Mutations in a minibinder against a bacterial fructose transporter subunit

The target was subunit IIA of a bacterial PTS fructose transporter, part of a system that couples sugar uptake to phosphorylation. Its site combined a helical face with neighbouring loops, offering hydrophobic, polar and charged side chains.

Target sequence: MSVLLNTELTNVNAEAADRDQVLTAMAHQLDESGVTNAGFLEALLKREENYPTGLPISGGVAIPHTDPQYVTRDALAVTTLRTPVLFGQMGGSEEDEVSVSVVILMALSNADDHLSMLQNIVKSIQDGDLMKTIRNAAEPEEIVSLVRAMIPSDTEAA

Starting binder, a helical protein of 84 residues: SEEERIYRYLLKAKKRLEEILENHGDLLSESAKKYIEEVIEQIKRIDEDNIEEIMEKSLWESVLAAIEKIEGEIIARRRRRRRQ

A model of the two together, with the target as the first chain:
């Protein structure tokens, strides 16, 4: 179970006017990497609108994702934002918003792995020092290294 | 404080989990319902005197996993019903 995570799926100090611009840019990167099916972006935007993923910890993190049917290969895309962007709060009401500085988009093709990946990412983003390092990273390679440490090693390289 | 912010978030999440069990329980598997009920009970045990337990017991992770599981099952069941 390898997860594609590289500098081509990583944006440092990005600017965006709103949530949908961030998600659109990240979905395009995933499409260019060949890991998503047609309809991924529309499903992603709809899911985030209806089931927001903003988390009000560690400087604001969002973990957007959509149905596995739109994903052909597991991947994570990461964007750090120069100016925070508002996302709805995960598990909140319509009025609850989070100023998000880091977006970790999960593209997972297997429903059975979905909860465990979310749990691994959430466990790591509770570390405020880690997330501050990610937000302050100047190079995408540093972000890739830090985020790769959030997910468990697997045996696929062997 | 960060702990107080997370606690207030968990209280909102608990309310949402309770609402979904009440209003959409028919869309959830029995294992999902049991997991969510356990998470709700864990949140109920947190107050100002033991707020640090949120991080120490991985409650934060459990709550977000519960929310994700609920949302995934609701979406899947709605898709299945439309196809019928």
């Amino acid at each position: 179970m390898s997860v594609l995570l590289n500098t081509e799926l990583t944006n440092v100090n990005a600017e965006a006017a709103d949530r949908d611009q961030v998600l659109t840019a990240m979905a395009h990167q995933l499409d260019e990497s060949g890991v998503t099916n047609a309809g991924f972006l529309e499903a992603l935007l709809k899911r985030e609108e209806n089931y927001p993923t903003g988390l009000p910890i560690s400087g604001g993190v969002a973990i957007p994702h959509t149905d596995p049917q739109y994903v052909t290969r597991d991947a994570l895309a990461v964007t750090t934002l120069r100016t925070p962007v508002l996302f709805g709060q995960m598990g909140g009401s319509e009025e609850d918003e989070v100023s998000v500085s880091v977006v970790i988009l999960m593209a997972l093709s297997n429903a059975d792995d979905h909860l465990s990946m979310l749990q691994n990412i959430v466990k790591s983003i509770q570390d405020g020092d880690l997330m501050k390092t990610i937000r302050n990273a100047a190079e995408p390679e540093e972000i890739v290294s830090l985020v790769r440490a959030m997910i468990p090693s697997d045996t696929e390289a062997a | 404080s960060e702990e107080e912010r997370i606690y207030r978030y968990l209280l909102k999440a608990k309310k949402r989990l309770e609402e979904i069990l009440e209003n959409h329980g028919d869309l959830l598997s029995e294992s999902a319902k049991k997991y969510i009920e356990e998470v709700i009970e864990q949140i109920k045990r947190i107050d100002e005197d033991n707020i640090e337990e949120i991080m120490e017991k991985s409650l934060w992770e459990s709550v977000l996993a519960a929310i994700e599981k609920i949302e995934g099952e609701i979406i899947a069941r709605r898709r299945r019903r439309r196809r019928q």

Structures were computed rather than measured, as was every judgement of whether a mutation strengthened, weakened or maintained binding. Each candidate was made from the best design so far and compared with it. Mutated residues always belong to the binder, and the partners they contact belong to the target.

The first candidate, Tyr9 to Gln in helix 1, was predicted to be strongly deleterious. Tyrosine had rested against the target's Pro56, Gln89 and Met90 and hydrogen-bonded to the Met90 backbone. Glutamine gave no reliable model of the complex, suggesting that these loops needed the broad ring.

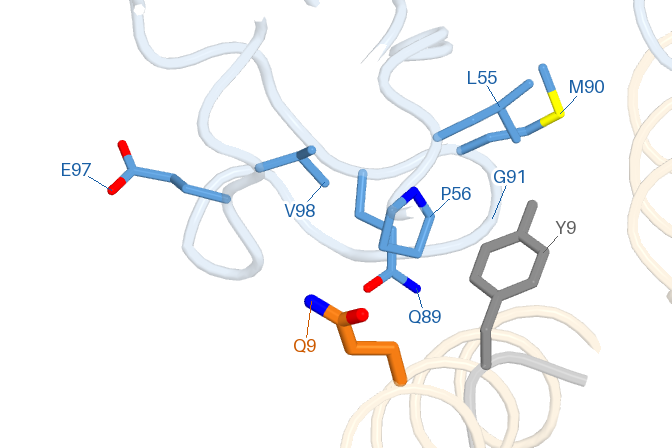
Tyr9 to Gln near the target's Pro56, Gln89 and Met90, with the old side chain gray, the new one orange and target residues blue. Each close-up shows one of several predicted models, with close polar atoms joined by dashes; the text counts only contacts that most of the models share.

Ile6 to Leu with Lys12 to Tyr, both in helix 1, scored below the starting design. Leucine kept the contact with the target's Ile57. Tyrosine traded a salt bridge with Asp96 for hydrogen bonds to that residue and the Ser93 backbone. Losing the charge pair may have been costly, but neither mutation was tested alone.

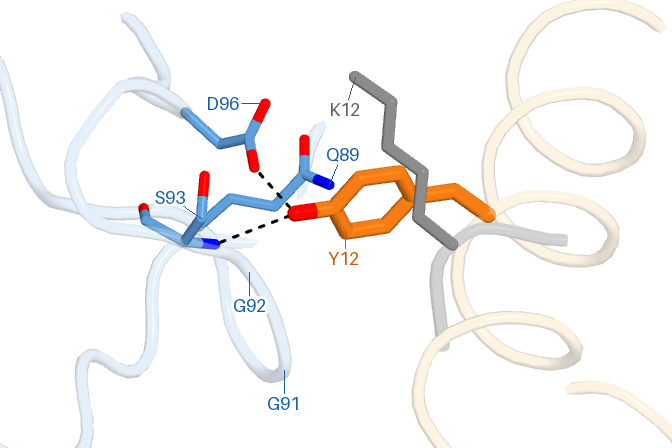
Lys12 to Tyr beside the target's Gly92, Ser93 and Asp96.

Tyr35 to Phe in helix 2, with Glu61 to Lys in helix 4, was expected to hurt severely. No dependable pose emerged. Glu61 had lain against the target's Lys123, which a lysine might repel, although an effect of Tyr35, away from the interface, could not be excluded.

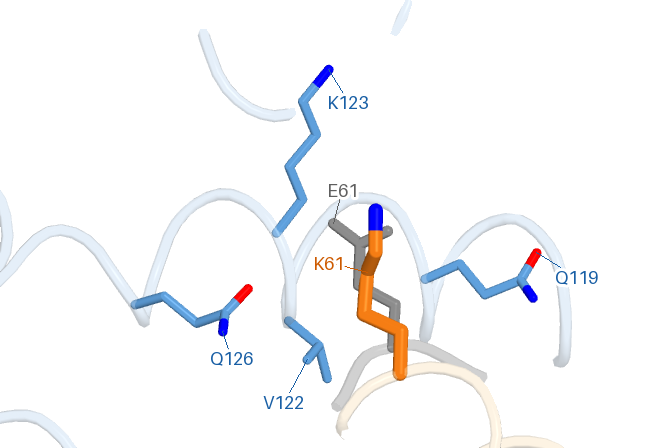
Glu61 to Lys near the target's Gln119 and Lys123.

Arg5 to Glu in helix 1 was predicted to be beneficial and became the best design so far. Arginine had leaned on the target's Pro56, whereas glutamate only grazed that loop. The binder's Glu2 left Ile57 and Ser58 to hydrogen-bond with the Gly128 backbone, and its Trp60 gained a bond to the Val122 backbone. The benefit may therefore have been indirect.

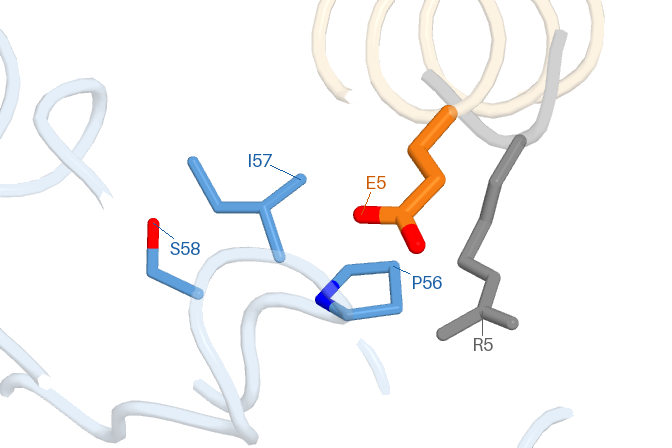
Arg5 to Glu beside the target's Pro56, Ile57 and Ser58.

Glu68 to Ala in helix 4 scored far below this design. Glutamate had formed a salt bridge with the target's Arg47 and a hydrogen bond with His65, while touching Leu115 and Leu118. Alanine can make neither polar interaction, and the complex could not be modelled with confidence.

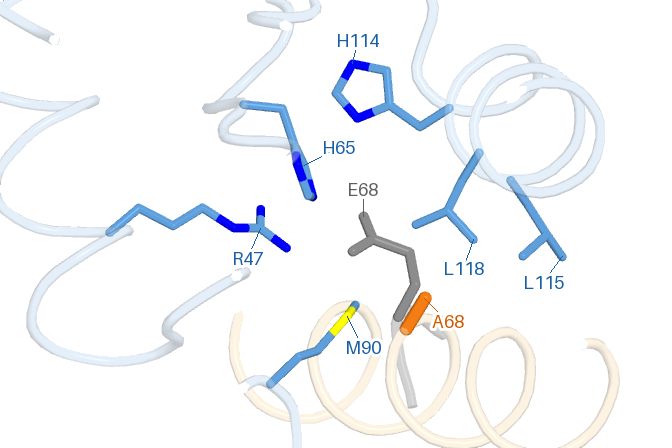
Glu68 to Ala near the target's Arg47, His65, Leu115 and Leu118.

With Glu71 to Arg, also in helix 4, the binder was predicted to bind much worse. Glutamate had rested on the target's Tyr51, but arginine yielded no trustworthy pose. A longer, positive side chain may have been unwelcome near the target's Arg47.

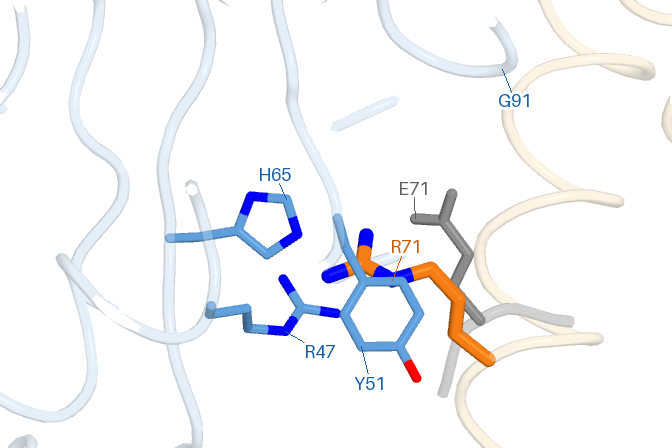
Glu71 to Arg near the target's Arg47 and Tyr51.

Leu27 to Asp, in helix 1, was expected to hurt. Neither residue made steady contact with the target, yet the hydrogen bonds from the binder's Glu2 and Trp60 disappeared. Replacing a hydrophobic side chain with a charge may have unsettled the binder's own fold.

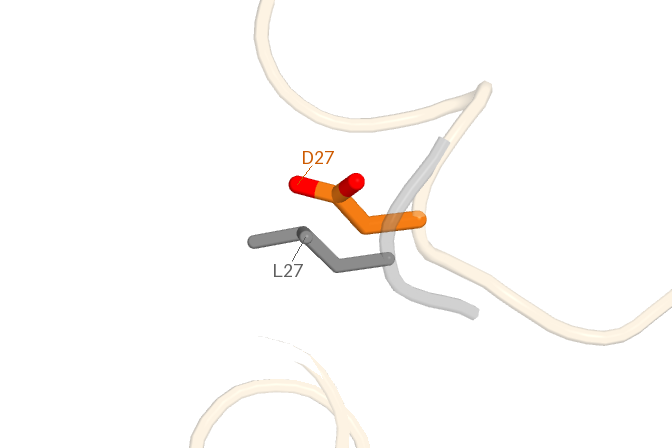
Leu27 to Asp, with no target residue close enough to be drawn.

Glu2 to Val with Ile20 to Val, both in helix 1, was predicted to be neutral and was not kept. Val2 gave up the Gly128 bond and touched the target's Gln126, while position 20 stayed off the interface. The binder's Glu5 gained contacts with Ile57 and Ser58, and its Tyr9 reached Leu55, perhaps offsetting the loss.

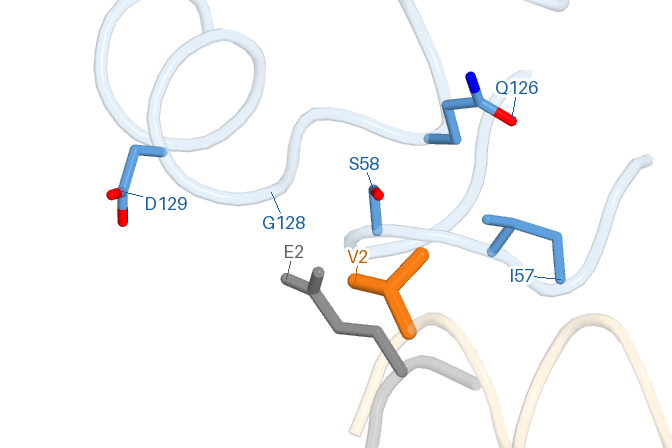
Glu2 to Val near the target's Gln126 and Gly128.

Leu64 to Ile in helix 4 scored below the best design so far. Isoleucine kept the target's Leu55 and Val122 and added Met90 and Leu118, but the binder's Trp60 lost its Leu55 contact and Val122 hydrogen bond. The new shape may have displaced this bulky neighbour.

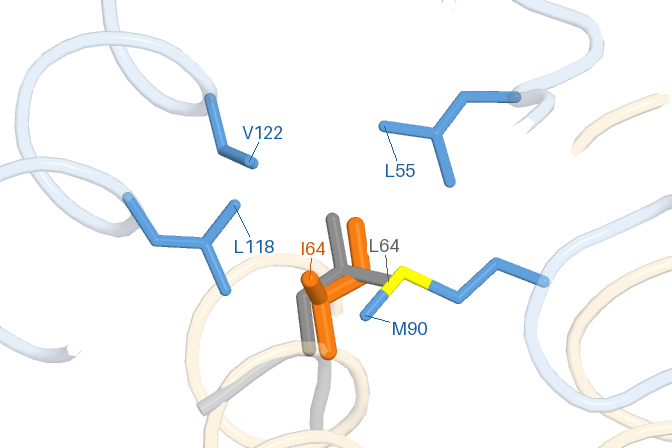
Leu64 to Ile among the target's Leu55, Met90, Leu118 and Val122.

Glu71 to Asp with Arg78 to Glu, both in helix 4, was predicted to be highly deleterious. Aspartate still touched the target's Tyr51, but position 78 lost its hydrogen bond to that residue and left the interface. The more distant bonds from the binder's Glu2 and Trp60 also vanished, so the cause was not necessarily local.

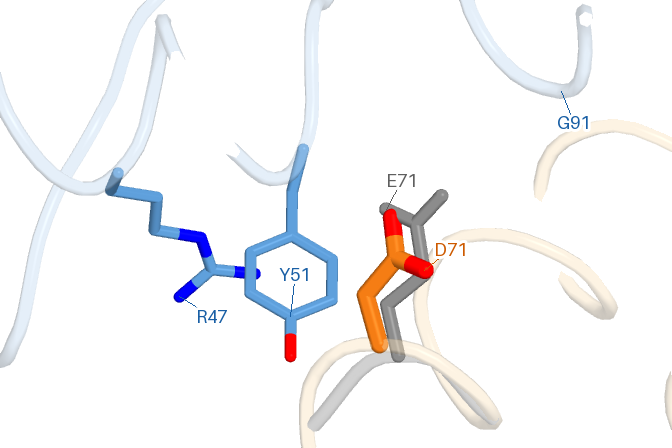
Glu71 to Asp near the target's Arg47 and Tyr51.

Glu68 to Met was expected to hurt greatly. Methionine fitted against the target's His65, His114 and Leu118, but without the Arg47 salt bridge or His65 hydrogen bond. Together with the alanine result, this implied that the position needed its carboxylate, and that hydrophobic bulk was no substitute.

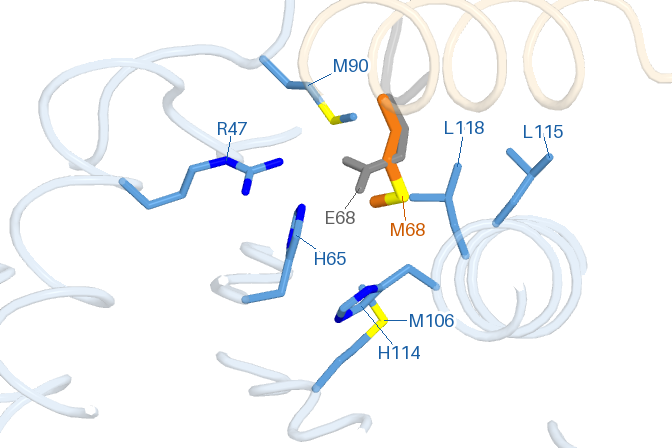
Glu68 to Met near the target's Arg47, His65, His114 and Leu118.

Glu71 to Phe scored far below the best design so far. A ring might in principle stack on the target's Tyr51, but no credible complex resulted. Like arginine, phenylalanine is larger than glutamate and lacks its negative charge, and either difference could have mattered.

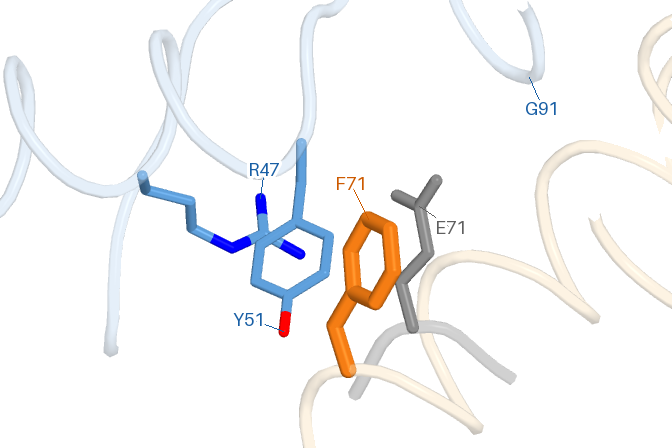
Glu71 to Phe near the target's Arg47 and Tyr51.

Glu2 to Val, now with Ile70 to Val in helix 4, was predicted to bind better, and both were carried forward. Val2 again exchanged Gly128 for the target's Gln126, with the same gains at the binder's Glu5 and Tyr9. Position 70 had no steady target contact, so the contacts did not explain why this pairing outperformed the earlier one.

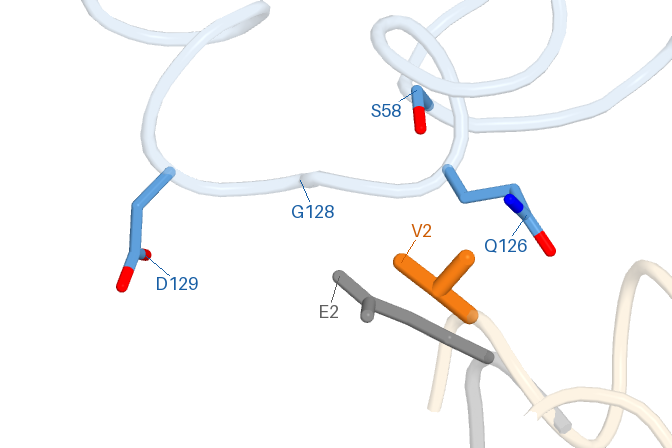
Glu2 to Val near the target's Ser58, Gln126 and Gly128.

Trp60 to Leu with Leu64 to Val, both in helix 4, was expected to help and became the best design so far. Leu60 retained the target's Ile57, Val122 and Gln126 but lost the Val122 hydrogen bond. Both positions released Leu55, while Val64 added Leu118 to Met90 and Val122. The binder's Glu61 gained hydrogen bonds to Gln119 and Gln126. Two smaller hydrophobic residues may have let the helix seat better, though their contributions were not separated.

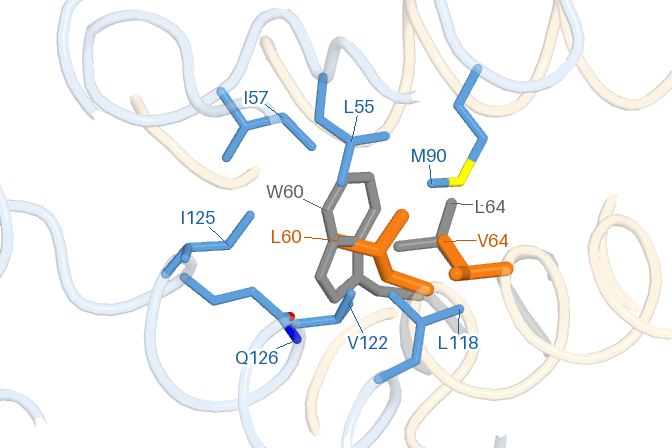
Trp60 to Leu and Leu64 to Val near the target's Leu55, Ile57, Met90, Leu118 and Val122.

Glu71 to Asp with Arg78 to Glu, repeated on this background, was predicted to be neutral and was not adopted. Asp71 again touched the target's Tyr51 and position 78 again lost its bond, while the binder's Val64 gained Leu55. The cost of this pair apparently depended on the rest of the design.

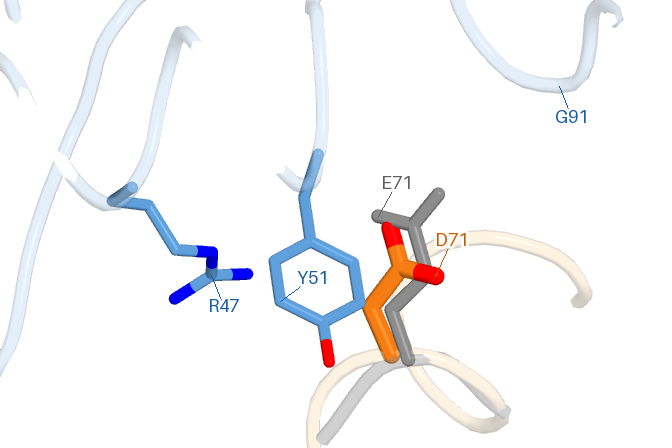
Glu71 to Asp beside the target's Arg47, Tyr51 and Gly91.

The best design overall thus carried Val2, Glu5, Leu60, Val64 and Val70. It scored far above the starting design, with a confidently modelled interface.

Final sequence: SVEEEIYRYLLKAKKRLEEILENHGDLLSESAKKYIEEVIEQIKRIDEDNIEEIMEKSLLESVVAAIEKVEGEIIARRRRRRRQ

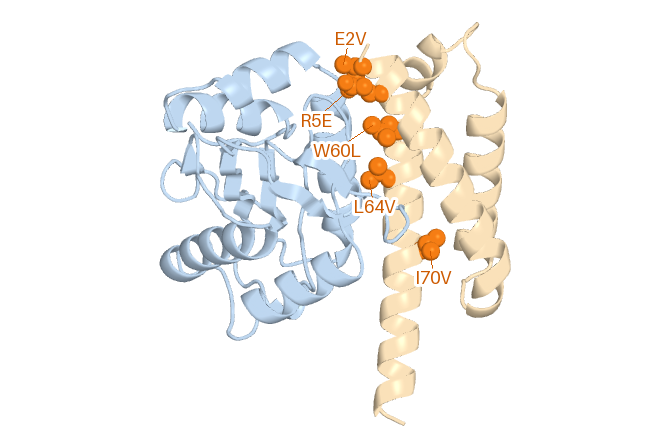
The final complex, with the target pale blue, the binder pale orange and side chains that differ from the start as orange spheres.

For this target, the predictions favored a binder with glutamate at 68 to engage the target's Arg47 and His65, tyrosine at 9 against Pro56 and Met90, and an acidic residue at 71 beside Tyr51. They favored modest hydrophobic side chains together at 60 and 64, facing the target's Ile57, Met90, Leu118 and Val122, and glutamate over arginine at 5. Less directly, they supported keeping the binder's Lys12 opposite Asp96 and its Glu61 beside Lys123, while the need for Arg78 varied with the background. They argued against removing the carboxylate at 68, placing glutamine at 9, enlarging 71 to arginine or phenylalanine, pairing isoleucine at 64 with tryptophan at 60, and putting aspartate at 27, even though it lay outside the interface.